# Fitting a nanobody to a helical site on a Burkholderiales DNA-binding protein

A surface that mixes leucines and phenylalanines with glutamines and charged residues poses a double problem. A binder must cover the nonpolar groups closely while finding partners for the polar groups that it takes away from water. Here the surface is a largely helical site on a DNA-binding protein from Burkholderiales, and the binder is a nanobody. No experiment supports the structures or binding outcomes below; all are predictions.

Target sequence, possibly a single domain: MTDDLARELNEQFVQQFGPILSSAELVKALGYSSMAAYRQAITRDTVPVPLFQIRNRRGRFALARDVAIWLSEQRRSATMGGSARSTNDAK

Starting nanobody: EVQLVESGGGLVQAGGSLRLSCAASGSISSAIIVGWYRQAPGKQRVVVASIINGVLTLYSNSVKGRFTISRDNAKNTVYLQMNSLKPEDTAVYYCWLLFAGRGDYWGQGTQVTVSS

Predicted complex (target, then binder):
Amino acid sequence: MTDDLARELNEQFVQQFGPILSSAELVKALGYSSMAAYRQAITRDTVPVPLFQIRNRRGRFALARDVAIWLSEQRRSATMGGSARSTNDAK
Amino acid sequence: EVQLVESGGGLVQAGGSLRLSCAASGSISSAIIVGWYRQAPGKQRVVVASIINGVLTLYSNSVKGRFTISRDNAKNTVYLQMNSLKPEDTAVYYCWLLFAGRGDYWGQGTQVTVSS
């Protein structure tokens, strides 16, 4: 059984919301505790997927595919989370 | 490590219902994705329902409106309520959990057979 998680998640996202996710979906899918937390992440440029604007529409959007890829990468978060950046620089 | 044990599968007539349970040996509250997959004879294993970050539920089109995924963090249990079952739903159903920093875990599977 191969790891097709990103493809499967993308298919589920597209089936329910279409290929583009709005702020309401992004807050939930990216695991922010609130819209305010998400907006702070936008201001600080720490949102983990590419965001874009659509003319005459409020807020930021992301491709469902990019969110699905990011979620699938959390499976291997031991390697990515292990970069806890500053934890072991004491020596 | 987390062990997952599914139960509730069996033989049911078309139009019937089953409720699958997935008991985890440890806390599931930190799982970022909770899911049910199924594998029909001769087919690849595919996702049928997911809960992302405890709040966002997703379904495949083939089960939407008929299946309901849920979780009970206090009991460390994941559920799949399966209504209006069809012969096409015949498969082995697997519980699956993903934890950030710890990886993913699969159950052994439970057989669901829907007769016409």

Numbering is sequential along each chain and follows no antibody scheme. Every substitution is in the nanobody, and each step is built on and compared with the running best.

## 1. Isoleucine 32 to threonine

Changing isoleucine 32 to threonine in CDR1, the first binding loop, leaves predicted binding essentially unchanged. Ile32 rests against target Gln74, whereas the smaller, more polar threonine only grazes target Leu71. The original contact seems to contribute little, and the starting design remains the running best.

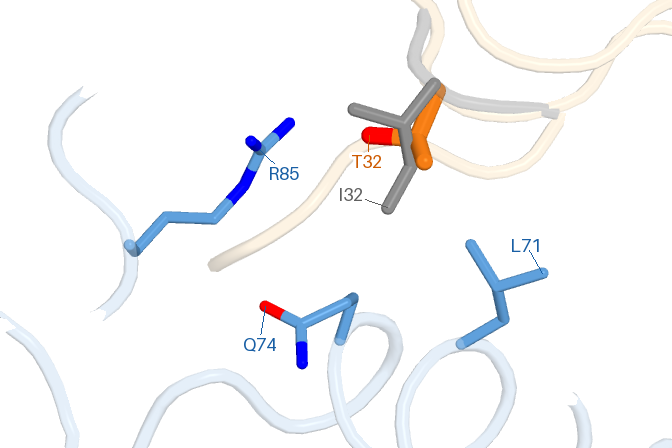
Isoleucine 32 to threonine near target Leu71 and Gln74, with the old side chain gray, the new one orange and target residues blue. Only one of the repeated predictions is pictured each time, with dashes for its possible hydrogen bonds; the discussion ignores those that don't recur across predictions.

## 2. Leucine 56 to phenylalanine

With leucine 56 changed to phenylalanine in CDR2, the nanobody is predicted to bind worse. Leu56 lies among target Phe13, Phe17, Lys28 and Ala29. The ring keeps these neighbours and adds target Glu25, so lost contacts cannot explain the result; leucine's shape may simply fit better. Leucine stays.

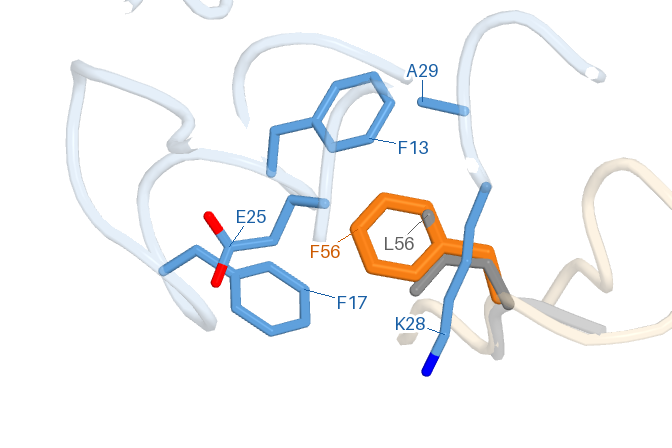
Leucine 56 to phenylalanine among target Phe13, Phe17, Glu25, Lys28 and Ala29.

## 3. Asparagine 53 to glutamate

Asparagine 53 to glutamate, also in CDR2, makes binding far less likely, by the model. Asn53 hydrogen-bonds to the backbone of target Lys28 and Ala29 and touches target Gly31, but the variant has no reliable placement. An amide can donate hydrogen bonds to backbone carbonyls and a carboxylate cannot, which may be why. Asparagine is retained.

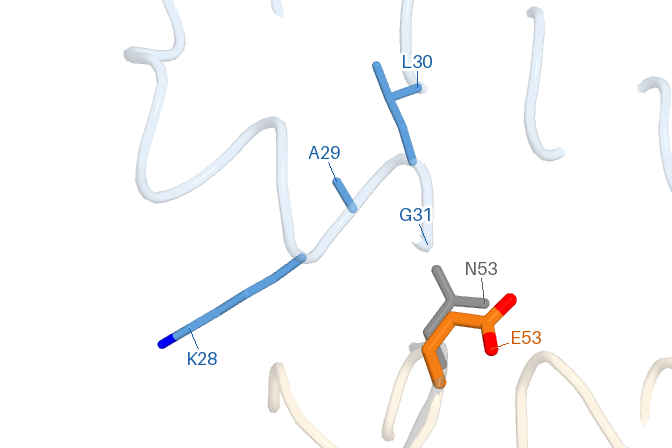
Asparagine 53 to glutamate, overlaid on the earlier pose beside target Lys28, Ala29 and Gly31.

## 4. Leucine 56 to histidine and glycine 101 to arginine

Leucine 56 to histidine, together with glycine 101 to arginine in CDR3, greatly reduces predicted binding. The model no longer settles on a bound arrangement. Histidine brings polarity to leucine's place beside target Phe13 and Phe17, while arginine adds bulk where glycine skims target Gln74, Ser77 and Ala78. Either could be responsible, and neither is kept.

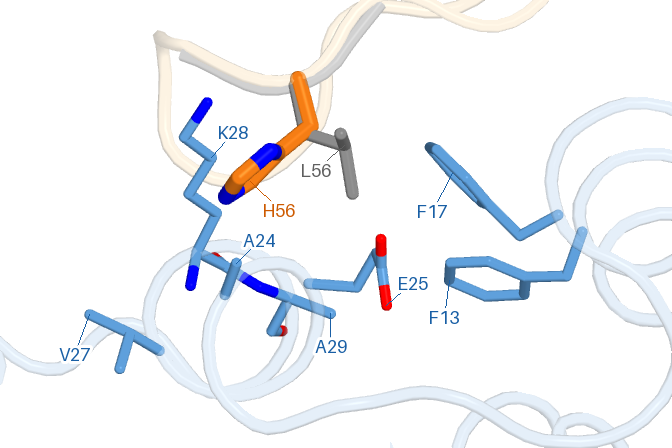
Leucine 56 to histidine, overlaid on the earlier pose near target Phe13, Phe17, Lys28 and Ala29.

## 5. Leucine 98 to tyrosine

After leucine 98 is changed to tyrosine in CDR3, the design is predicted to bind better. Leucine leans on target Gln74 and Arg75. Tyrosine also reaches target Leu5, Leu71 and Ser72, and hydrogen-bonds to the target backbone at Leu71, Ser72, Gln74 and Arg75. A broad ring tipped with a hydroxyl appears to satisfy both kinds of surface at once, although nanobody Asp104 stops packing against target Arg75. This becomes the running best.

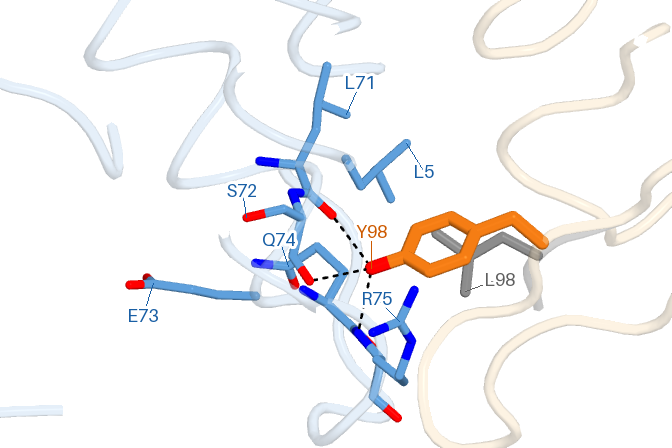
Leucine 98 to tyrosine among target Leu5, Leu71, Ser72, Gln74 and Arg75.

## 6. Phenylalanine 99 to tyrosine

Phenylalanine 99 to tyrosine, next along CDR3, improves predicted binding. Both rings make only glancing contact with target Gln74 and Arg75, so the contacts offer no explanation. Tyr99 is carried forward.

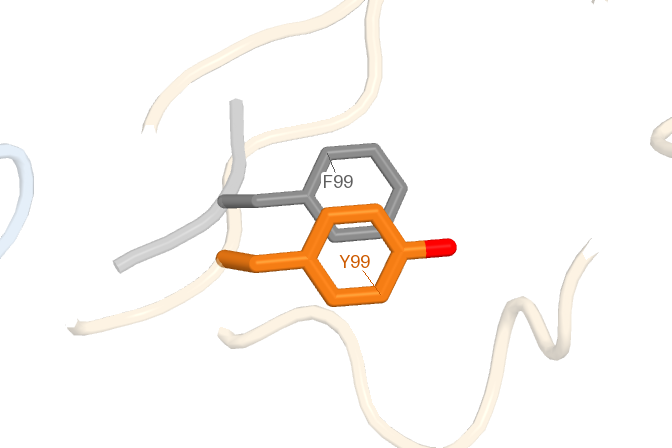
Phenylalanine 99 to tyrosine, with no target residue near enough to be drawn.

## 7. Glycine 101 to proline

With glycine 101 changed to proline, the nanobody is predicted to bind much worse. In the running best, Gly101 forms a backbone-to-backbone hydrogen bond with target Gln74; proline instead touches target Ala78. Proline lacks an amide hydrogen and restricts the chain, so it probably prevents the close approach that glycine allows. Glycine stays.

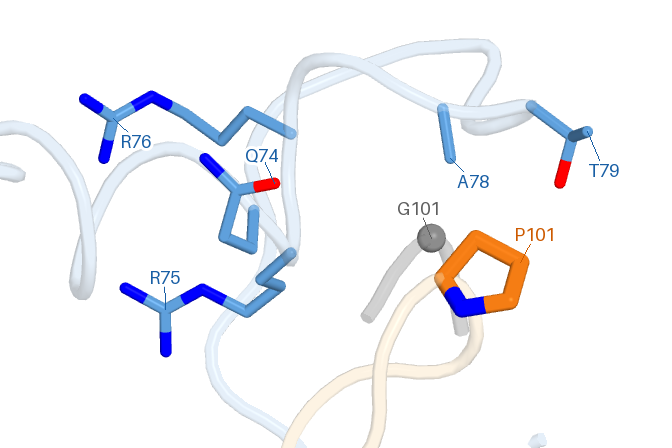
Glycine 101 to proline near target Gln74, Arg75 and Ala78.

## 8. Isoleucine 52 to arginine

Isoleucine 52 to arginine in CDR2 sharply reduces predicted binding. Ile52 sits against target Phe13 and Leu71, and with arginine no dependable complex emerges. Burying a long, charged side chain on this nonpolar patch is probably too costly. Isoleucine remains.

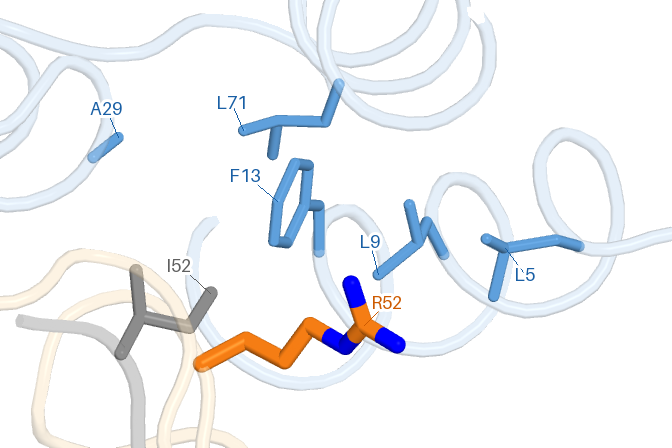
Isoleucine 52 to arginine near target Leu9, Phe13, Ala29 and Leu71.

## 9. Tyrosine 98 to aspartate

Changing tyrosine 98 to aspartate leaves the design far less likely to bind, by the model. Tyrosine's packing and its hydrogen bonds to the target backbone give way to an uncertain placement. Although target Arg75 offers an opposite charge, a short carboxylate presumably can neither cover target Leu5 and Leu71 nor donate to carbonyls. Tyrosine is kept.

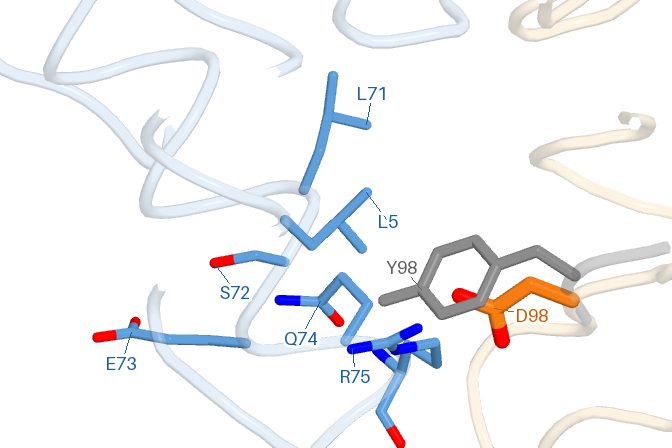
Tyrosine 98 to aspartate near target Leu5, Leu71 and Arg75.

## 10. Aspartate 104 to glutamate

Predicted binding is about the same with aspartate 104 changed to glutamate in CDR3. Aspartate forms a salt bridge with target Arg75, which the longer glutamate only brushes. The bridge may be worth little, as is common for ion pairs exposed to water. The running best keeps aspartate.

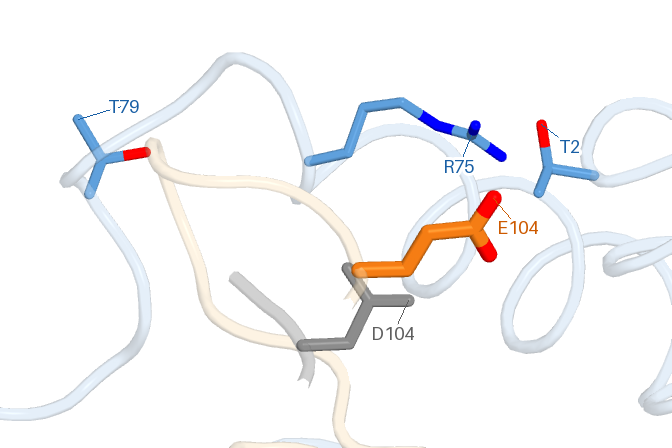
Aspartate 104 to glutamate near target Thr2, Arg75 and Thr79.

## 11. Tyrosine 98 to histidine

Tyrosine 98 to histidine greatly reduces predicted binding. Histidine still hydrogen-bonds to the backbone of target Leu71 and Arg75, but packs only against Arg75. Elsewhere, nanobody Ile33 leaves target Leu9 and nanobody Tyr37 loses its hydrogen bond to target Glu8, while nanobody Val47 trades packing on target Gln12 for backbone hydrogen bonds to Glu8 and Gln12. The smaller ring apparently cannot hold the interface in the same arrangement, and it is not adopted.

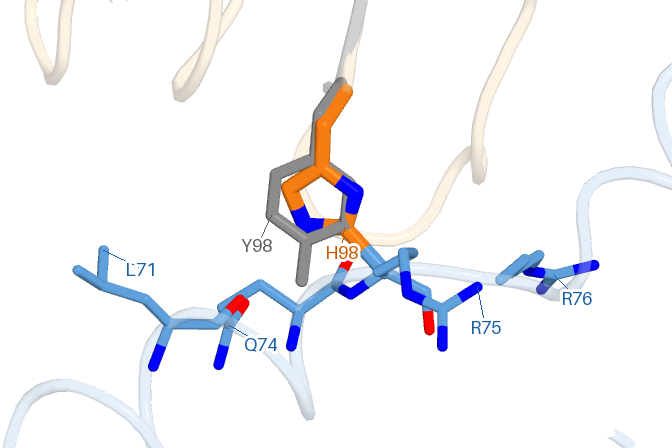
Tyrosine 98 to histidine, with the old binder overlaid on the new pose near target Leu71, Gln74 and Arg75.

## 12. Glycine 101 to tyrosine and aspartate 104 to glutamine

The pairing of glycine 101 to tyrosine with aspartate 104 to glutamine is predicted to bind far worse. The nanobody shifts: Tyr101 lies against target Arg76 without glycine's backbone bond to target Gln74, and Gln104 finds no lasting partner in place of target Arg75. Steps 7 and 10 make position 101 the likelier cause, but the effects are not separated. Both substitutions are dropped.

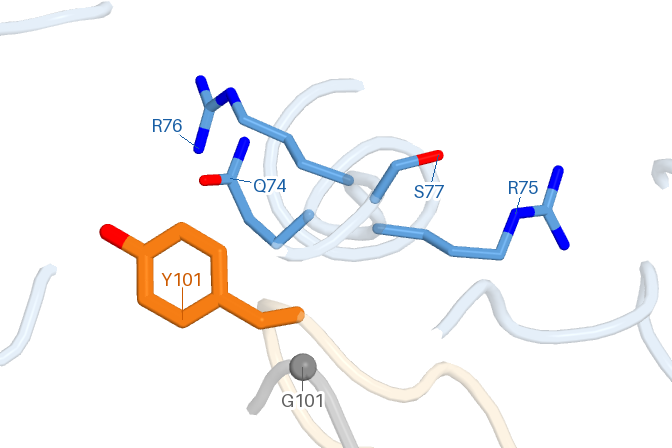
Glycine 101 to tyrosine near target Gln74, Arg75, Arg76 and Ser77.

## 13. Tyrosine 98 to glutamine

With tyrosine 98 changed to glutamine, the nanobody is less likely to bind, by the model. Glutamine retains only hydrogen bonding to the backbone of target Leu71 and packing against target Arg75, and nanobody Ile33, Tyr37 and Val47 change contacts as they do with histidine. The penalty is milder, for reasons the contacts do not reveal, but hydrogen bonding without tyrosine's reach again seems insufficient. Tyr98 stays.

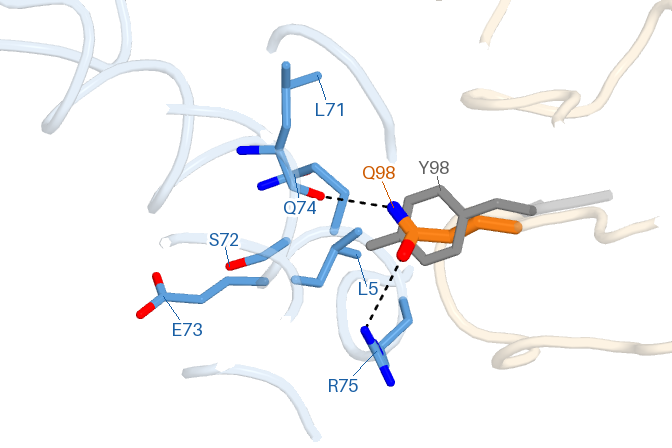
Tyrosine 98 to glutamine near target Leu5, Leu71 and Arg75.

## 14. Isoleucine 32 to leucine and alanine 100 to glutamine

Predicted binding is improved by isoleucine 32 to leucine combined with alanine 100 to glutamine. In CDR1, Leu32 keeps the contact with target Gln74 and adds target Leu71. In CDR3, Gln100 packs against and hydrogen-bonds to target Gln74, which alanine scarcely reaches. Both changes are chemically plausible gains, so neither can take sole credit. Both enter the running best.

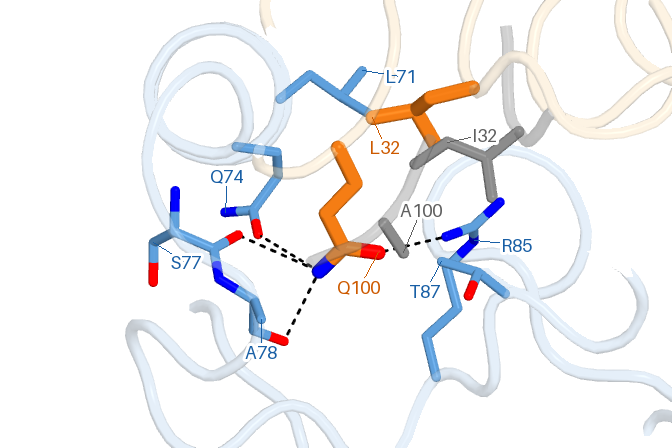
Alanine 100 to glutamine and isoleucine 32 to leucine near target Leu71, Gln74 and Ser77.

## 15. Serine 50 to arginine

Serine 50 to arginine in CDR2 makes the design more likely to bind, by the model. Arginine preserves serine's hydrogen bond to target Gln12, lies against target Leu9 and forms a salt bridge with target Glu8. Unlike at position 52, its charge finds a partner. These gains apparently outweigh the packing lost between nanobody Val47 and target Glu8, and between nanobody Leu56 and target Phe13. Arg50 is carried forward.

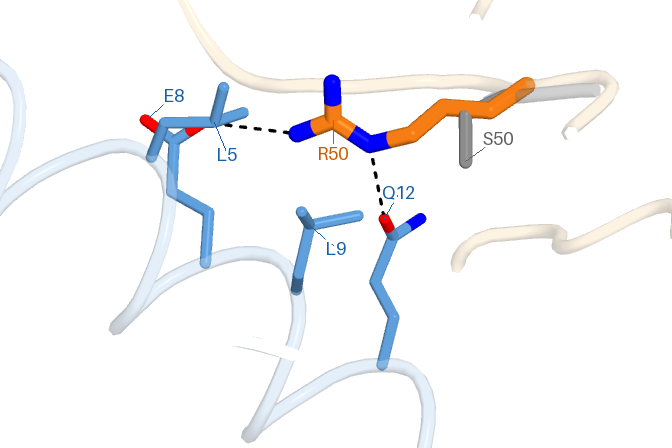
Serine 50 to arginine beside target Glu8, Leu9 and Gln12.

## 16. Valine 55 to isoleucine

Valine 55 to isoleucine in CDR2 makes no appreciable difference to predicted binding. Either branched side chain rests on target Lys28, and the extra carbon finds no new partner. Valine remains.

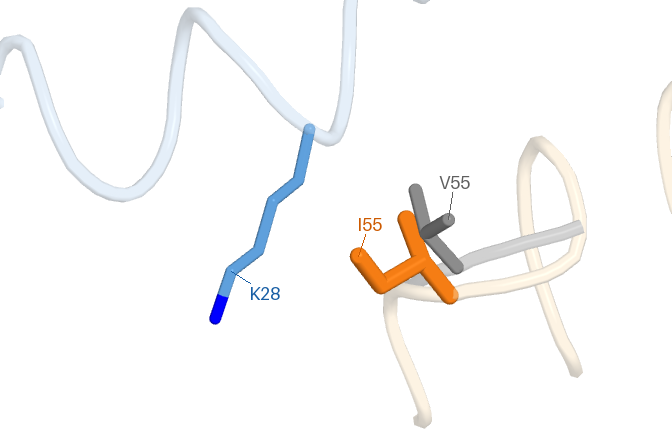
Valine 55 to isoleucine beside target Lys28.

## 17. Tyrosine 98 to valine

Changing tyrosine 98 to valine reduces predicted binding. Valine touches target Arg75 but gives up target Leu5 and Ser72 and the hydrogen bonds to the target backbone. Nanobody Ile33 also leaves target Leu9, though nanobody Leu56 regains target Phe13. A short nonpolar group seems unable to do tyrosine's work, and tyrosine is retained.

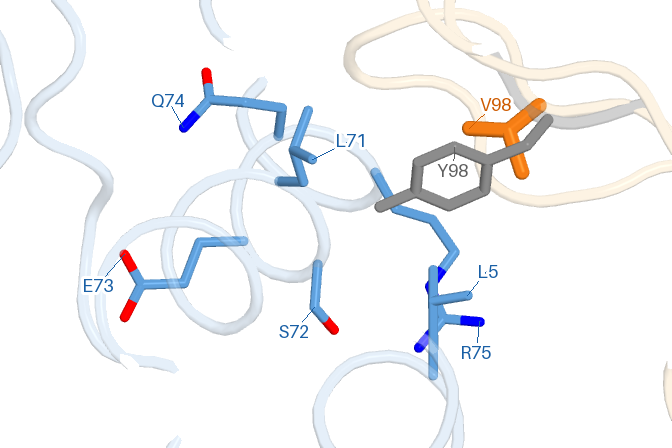
Tyrosine 98 to valine near target Leu5, Ser72 and Arg75.

## 18. Leucine 32 to asparagine

With leucine 32 changed to asparagine, the design is predicted to bind worse. Leucine's packing on target Leu71 and Gln74 disappears, and asparagine makes no persistent contact. In CDR3, Tyr98 moves from target Arg75 to Gln74, while Gln100 exchanges packing on Gln74 for a hydrogen bond to the backbone of target Trp70. Leu32 may help seat that loop, although threonine's earlier tolerance suggests that polarity alone is not the trouble. Leucine stays.

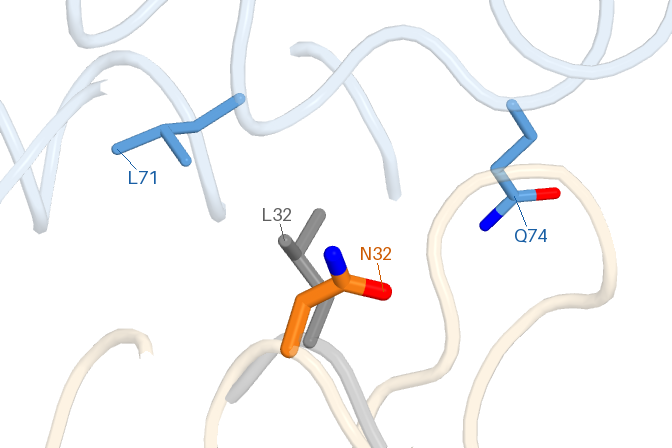
Leucine 32 to asparagine beside target Leu71 and Gln74.

## What the predictions favor

The best design overall is the one from step 15, carrying Leu32, Arg50, Tyr98, Tyr99 and Gln100. It is predicted to bind far better than the starting nanobody, with a confidently modelled interface.

Final nanobody: EVQLVESGGGLVQAGGSLRLSCAASGSISSALIVGWYRQAPGKQRVVVARIINGVLTLYSNSVKGRFTISRDNAKNTVYLQMNSLKPEDTAVYYCWLYYQGRGDYWGQGTQVTVSS

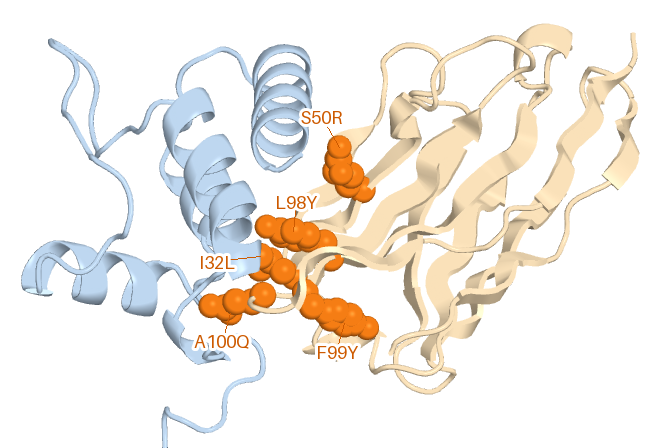
The final complex, with the target pale blue, the nanobody pale orange and the side chains that differ from the start as orange spheres.

Around target Leu71 to Arg75, the predictions favor tyrosine at nanobody position 98, where it combines packing with hydrogen bonds to the target backbone. Glycine at 101 lets the two backbones meet. Leu32 and Gln100 are favored as a pair beside target Gln74, and Tyr99 helps for no evident reason.

Across the rest of the site, they favor aliphatic side chains at nanobody positions 52 and 56, against target Phe13, Leu71 and Phe17. Asparagine suits position 53, facing the backbone of target Lys28 and Ala29, and arginine suits position 50, where it can pair with target Glu8. Nanobody positions 55 and 104 tolerate conservative changes.

The substitutions to avoid, by the model, are arginine at 52, an acid at 53, a ring at 56, asparagine at 32, smaller residues at 98, and proline or probably any bulky residue at 101. Charge appears useful where it meets a partner and costly where it displaces nonpolar packing or a hydrogen-bond donor.